# Shaping a minibinder for an Alistipes Arm DNA-binding domain-containing protein

The starting design is a 68-residue, two-helix minibinder lying against an Arm DNA-binding domain-containing protein from Alistipes. Every structure and effect on binding described here is computed rather than measured.

Target sequence: MRSTFKVLFYLKKDKHKVQPVVPVMGRITVNGTISQFSAKLSVPPHLWEVKGGRAKGKSLEADRINRYLDNIRIQIGKHYQSICDRDGYVSADKVKNAYLGFSKRYKLLLELCDEFCKEYKNRIDVDRTIHSLFRYQTLRRDLSLLSVRTIKSRIYPLWNWISLLQRSLPPI

Starting design: NYKEERKEVKSFLIQTLEPLKQRLFELKKQLKNEPDKLSKEEKKSLKKMISILEKMIEVVEEMIEMLD

The binder's helix 2 supplies most of the interface, laying Met49, Ile52, Met56 and Met63 along a hydrophobic stretch from target Phe102 to Tyr120. Helix 1 makes more scattered contacts. Each variant is built on the best design so far, called the working design, and compared with it.

## 1. R23Q

Problem: Binder Arg23, in helix 1, rests against target Leu169. Does R23Q enhance predicted affinity?

Solution: No, it is comparable, so the mutation is set aside. Gln23 only grazes target Phe116 and Tyr120, suggesting that the arginine's contact is dispensable.

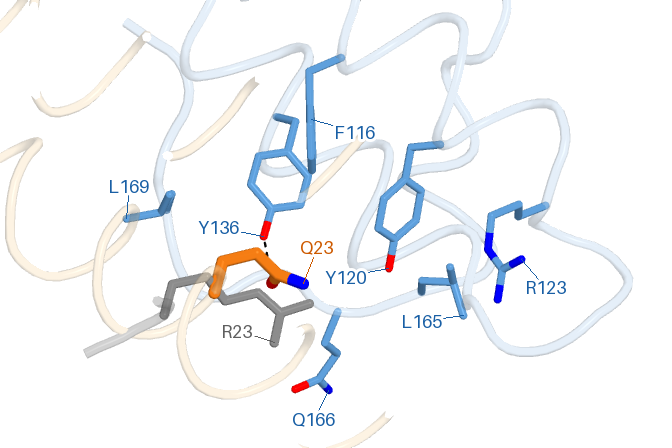
R23Q with target Phe116, Tyr120 and Leu169, showing the old side chain in gray, the new in orange and target residues in blue. These views use one predicted model apiece and draw its polar contacts as dashes; the text follows the consensus of the predictions, so the two can differ.

## 2. D68S

Problem: Asp68, the binder's last residue, brushes target Ser82. Would you expect D68S to destabilise the complex?

Solution: No, predicted stability stays about the same, and the working design stands. The binder shifts, and Ser68 finds no lasting partner.

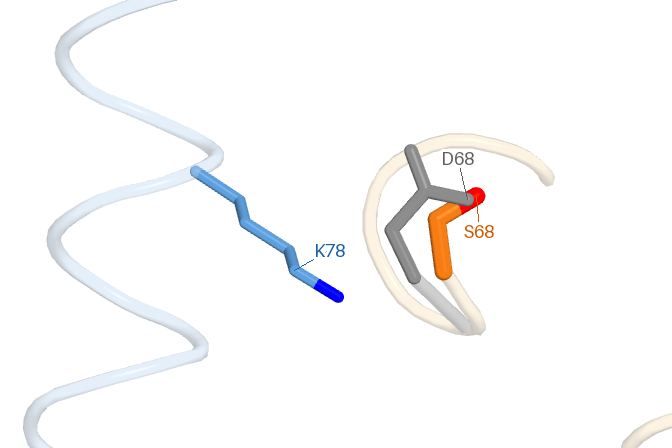
D68S with target Lys78, the old binder laid onto the new pose.

## 3. T16L

Problem: Binder Thr16, in helix 1, has no consistent target contact. Should T16L be avoided?

Solution: Not necessarily; it is predicted to be neutral, though it is not kept. Leucine also fails to engage the target, so its extra hydrophobic surface probably goes unused.

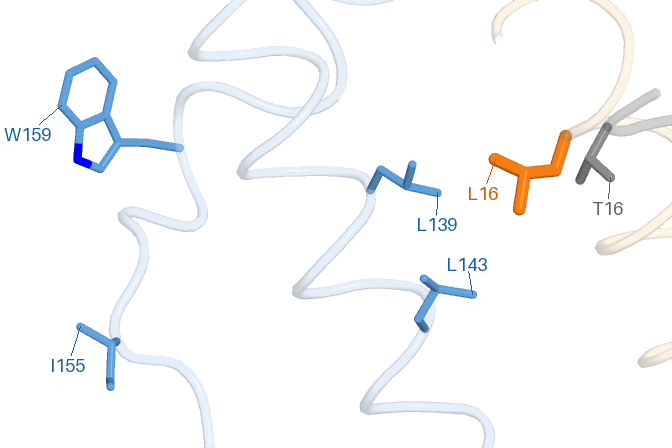
T16L with target Leu139, Leu143, Ile155 and Trp159.

## 4. Y2F/S11F/S51K

Problem: In helix 1, binder Tyr2 lies against target Ile74 and Lys78. Binder Ser11 and Ser51, one in each helix, lack steady contacts. Does Y2F/S11F/S51K enhance modelled affinity?

Solution: No, it is comparable, and none is retained. Phe2 meets target Ile74 and Gly77, while the other two positions remain unengaged. The tyrosine hydroxyl appears to matter little.

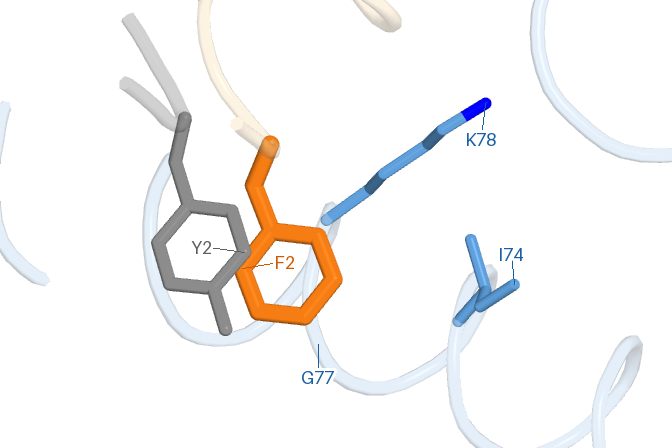
Y2F with target Ile74, Gly77 and Lys78.

## 5. V9Q/S45I/D68S

Problem: Binder Val9, in helix 1, grazes target Phe102; Ser45, in helix 2, hydrogen-bonds to target Glu119; and Asp68 brushes target Ser82. Would you expect V9Q/S45I/D68S to destabilise the complex?

Solution: No, the complex is predicted to be stabilised, and this becomes the working design. In a shifted pose, Gln9 hydrogen-bonds to target Lys78 and lies against Phe102. Ile45 packs against target Asn122 and Arg123, and Ser68 makes backbone hydrogen bonds with target Ser82 and Arg86.

Glutamine plausibly reaches a polar partner that valine cannot use, while isoleucine may cover the nonpolar stems of polar side chains. D68S alone is neutral, so the gain probably needs at least one of the others, but neither is isolated.

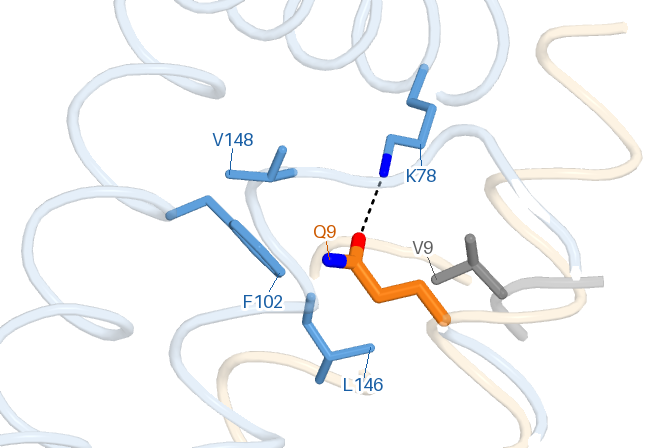
V9Q with target Lys78 and Phe102.

## 6. I52F

Problem: Midway along helix 2, binder Ile52 nestles among target Leu112, Glu115 and Phe116. Should I52F be avoided?

Solution: Yes, predicted binding drops sharply, so isoleucine stays. The variant cannot be placed reliably on the target. A rigid aromatic ring may be the wrong shape for this site.

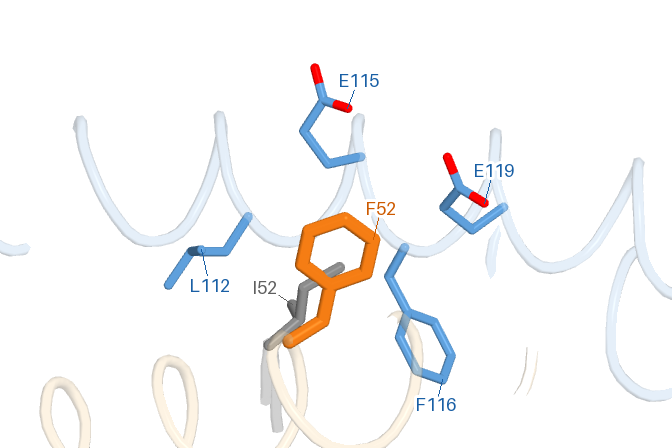
I52F with target Leu112, Glu115, Phe116 and Glu119.

## 7. M63H

Problem: Binder Met63, late in helix 2, contacts target Phe102, Arg105 and Tyr106. Does M63H enhance computed affinity?

Solution: No, it is greatly diminished, and the variant is dropped. No dependable binding arrangement emerges. Histidine, stiffer and more polar, probably cannot mould itself around the aromatic rings as methionine does.

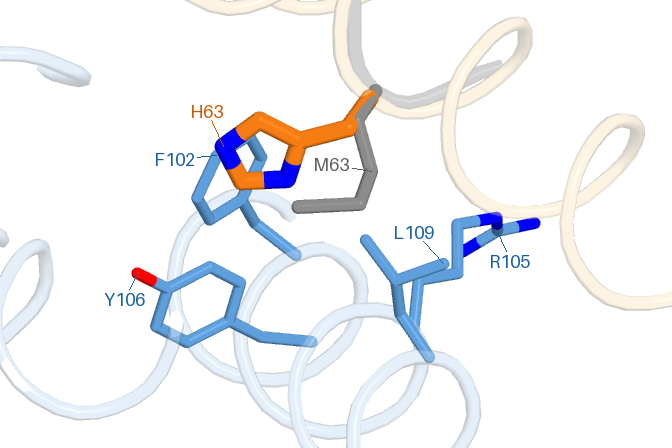
M63H laid onto the earlier pose, with target Phe102, Arg105, Tyr106 and Leu109.

## 8. E42D/I52E/V60I

Problem: Along the binder's helix 2, Glu42 touches target Val126, Ile52 meets target Leu112, Glu115 and Phe116, and Val60 touches target Leu109. Would you expect E42D/I52E/V60I to destabilise the complex?

Solution: Yes, severe destabilisation is predicted, with no reliable pose, and all three are discarded. I52E is a natural suspect because it puts a negative charge beside hydrophobic residues and target Glu115, although the others may contribute.

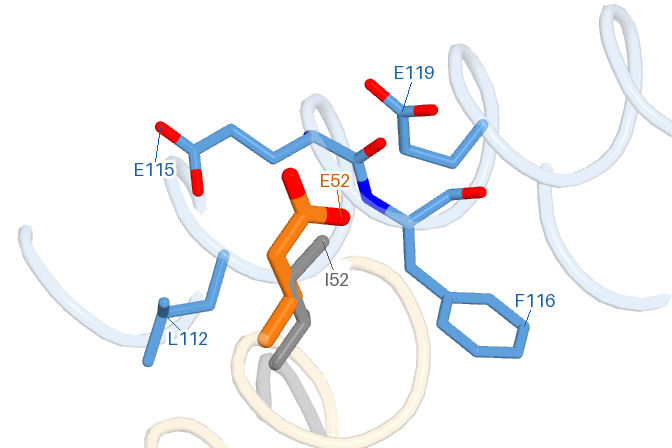
I52E laid onto the earlier pose, with target Leu112, Glu115 and Phe116.

## 9. K3L/L13M/I52L

Problem: In helix 1, binder Lys3 skims target Gln81 and Asp85, and Leu13 skims target Phe102. Binder Ile52 sits against target Leu112, Glu115 and Phe116. Should K3L/L13M/I52L be avoided?

Solution: Yes, modelled binding drops, so the working design stands. Leu3 packs against target Gln81 and Met13 against target Tyr106, but Leu52 misses target Leu112, and binder Gln9 loses its hydrogen bond. These losses may outweigh the gains, though no single mutation can be blamed.

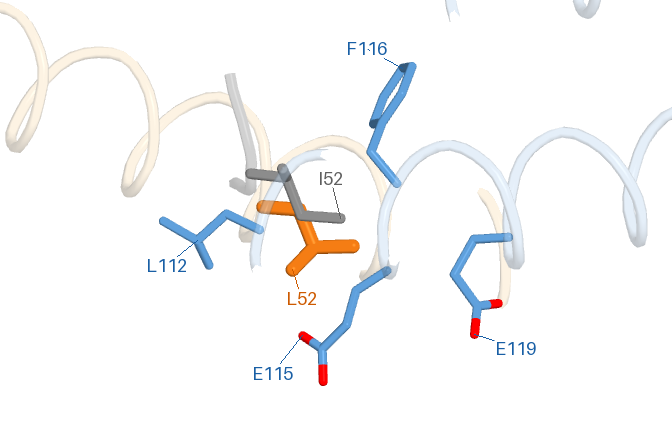
I52L with target Leu112, Glu115 and Phe116.

## 10. L53V

Problem: Binder Leu53, in helix 2, leans on target Phe116. Does L53V enhance predicted affinity?

Solution: No, it falls steeply, leaving the pose uncertain, and leucine is kept. Valine is shorter and less suited to helices, so it may fall short of the ring or unsettle the binder.

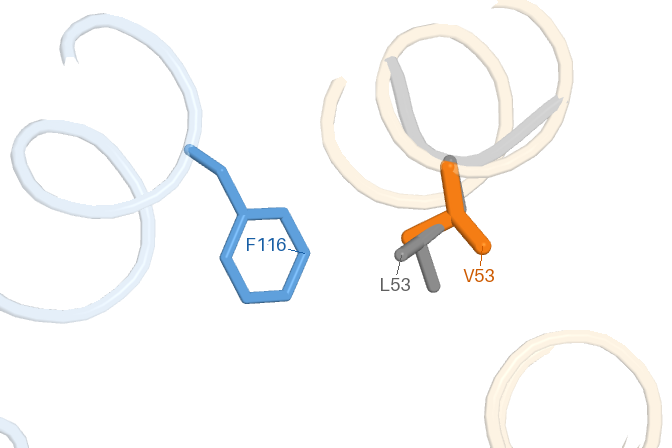
L53V laid onto the earlier pose, with target Phe116.

## 11. E42G

Problem: Near the start of helix 2, binder Glu42 lies against target Val126. Would you expect E42G to destabilise the complex?

Solution: No, the modelled complex is stabilised, and E42G joins the working design. The pose shifts, Gly42 scarcely reaches target Val126, and binder Phe12 leaves target Leu143 and Leu146. These contacts do not explain the gain; glycine might let the helix end settle differently.

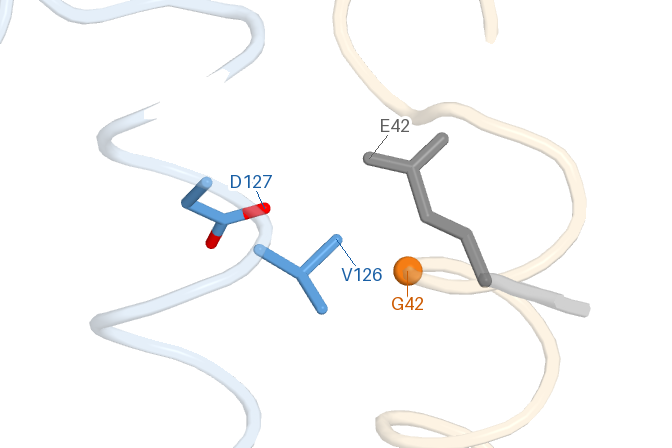
E42G with target Val126 and Asp127.

## 12. Q9E/F12M/L20K

Problem: Binder Gln9 hydrogen-bonds to target Lys78 and contacts target Phe102. Further along helix 1, Phe12 and Leu20 have no steady target partners. Should Q9E/F12M/L20K be avoided?

Solution: Yes, computed binding drops heavily, with no trustworthy pose, and the variant is rejected. Glutamate could in principle pair with target Lys78, but burying its charge may be costly, or Lys20 may disturb packing between the binder's helices.

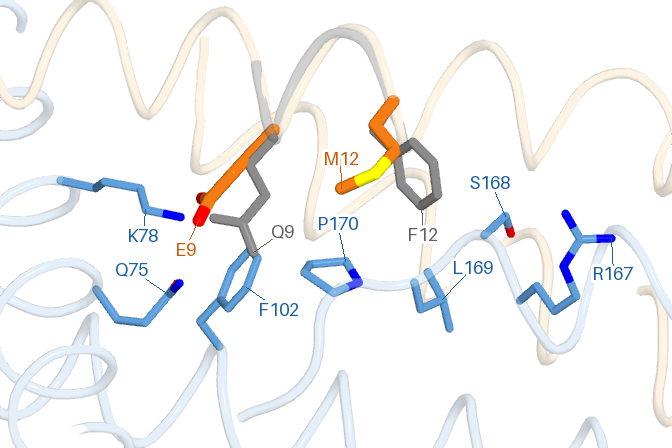
Q9E/F12M laid onto the earlier pose, with target Lys78, Phe102 and Leu169.

## 13. R23D

Problem: Binder Arg23, in helix 1, now has no persistent target contact. Does R23D enhance predicted affinity?

Solution: No, it is comparable, so arginine remains. The binder shifts, and Asp23 forms a salt bridge with target Arg135 and a hydrogen bond with target Tyr136. These may only repay the cost of shedding water.

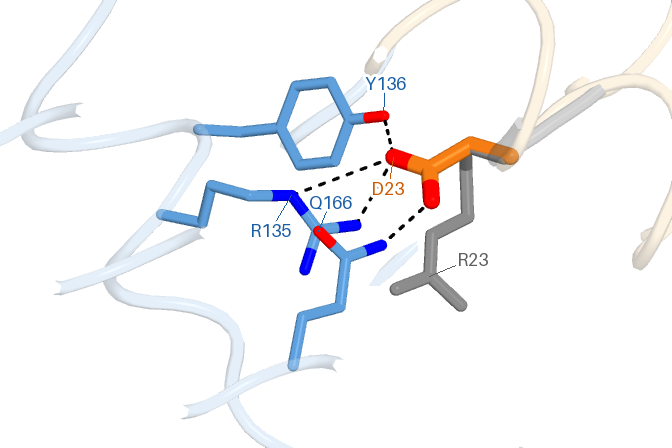
R23D with target Arg135 and Tyr136, the old binder laid onto the new pose.

## 14. M49I/L67F/S68T

Problem: In helix 2, binder Met49 spans target Phe116, Glu119, Tyr120 and Arg123, and binder Leu67 meets target Phe102. The terminal Ser68 has a backbone hydrogen bond with target Ser82. Would you expect M49I/L67F/S68T to destabilise the complex?

Solution: Yes, it is predicted to be far less stable, and none is kept. No convincing pose is found. Isoleucine may lack methionine's reach, or phenylalanine may crowd its site; the effects cannot be separated.

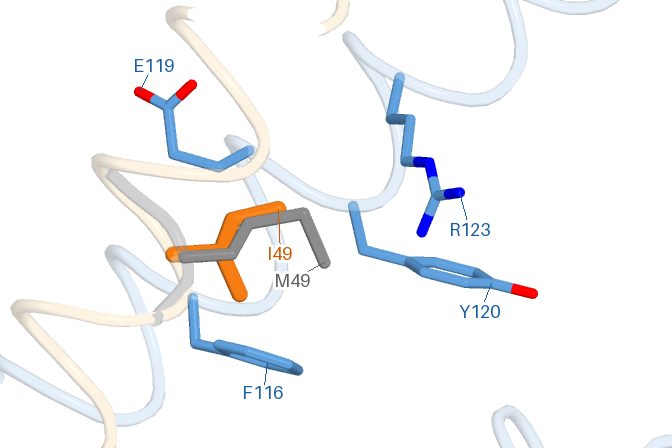
M49I laid onto the earlier pose, with target Phe116, Glu119, Tyr120 and Arg123.

## 15. E5R/L27V/L67R

Problem: In helix 1, binder Glu5 touches target Ile74 and Lys78, and Leu27 touches target Phe116. Binder Leu67 rests on target Phe102. Should E5R/L27V/L67R be avoided?

Solution: Yes, predicted binding plunges, and the variant, which has no clear placement, is discarded. Arg5 could repel target Lys78, Val27 could leave a gap, and Arg67 may spoil a hydrophobic contact.

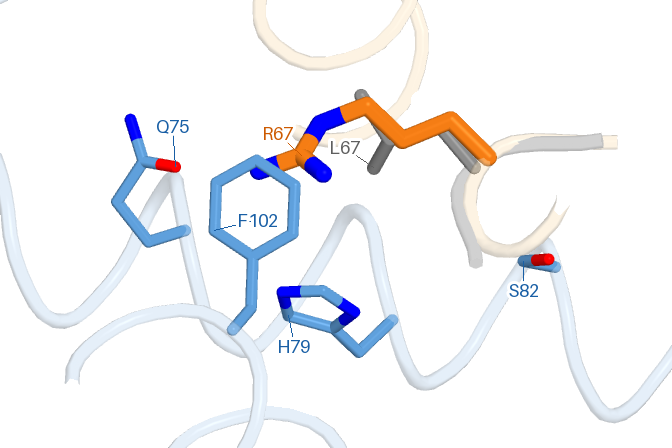
L67R laid onto the earlier pose, with target His79, Ser82 and Phe102.

## 16. L27I/S39G/M63R

Problem: Binder Leu27 contacts target Phe116; Ser39, in the connecting loop, touches target Ile130; and Met63 meets target Phe102, Arg105 and Tyr106. Does L27I/S39G/M63R enhance modelled affinity?

Solution: No, it is much diminished, without a credible pose, and the working design stands. Arg63 beside target Arg105 is a plausible cause, consistent with M63H, but the other mutations may share responsibility.

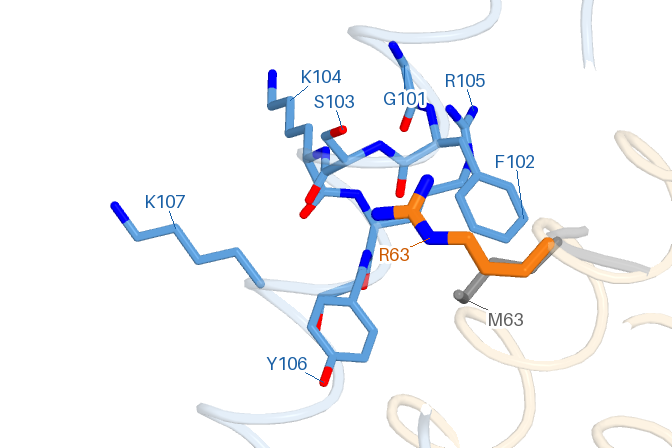
M63R laid onto the earlier pose, with target Phe102, Arg105 and Tyr106.

## What this target wants from a binder

The best design carries V9Q/E42G/S45I/D68S. It is predicted to bind far better than the start, with a confidently modelled interface.

Final design: NYKEERKEQKSFLIQTLEPLKQRLFELKKQLKNEPDKLSKEGKKILKKMISILEKMIEVVEEMIEMLS

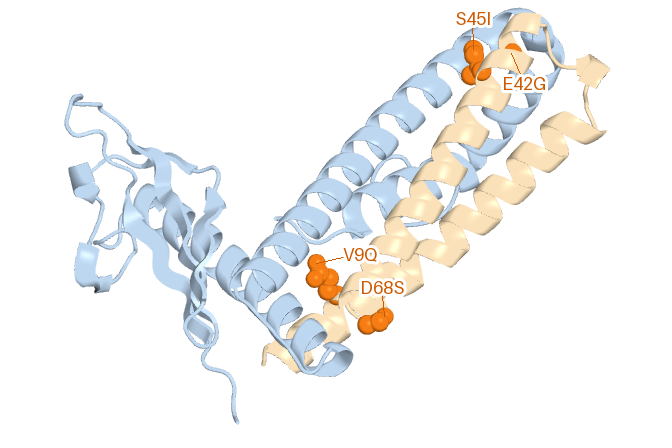
The final complex, with the target pale blue, the binder pale orange and side chains that differ from the start as orange spheres.

The predictions favor a closely fitted hydrophobic face on helix 2: binder Met49, Ile52 and Leu53 around target Phe116, Met56 against target Leu109 and Leu112, and Met63, Met66 and Leu67 around target Phe102. Single mutations support isoleucine at 52, leucine at 53 and methionine at 63 most directly.

Around that core, they favor glycine at binder position 42 and, as a group, a hydrogen-bonding glutamine at 9, a nonpolar isoleucine at 45 and serine at 68. Binder positions 2, 11, 16, 23 and 51 tolerate the mutations tried without benefiting. The predictions argue against bringing charge, polarity or aromatic bulk into the core, and even a conservative shortening there can sharply weaken computed binding.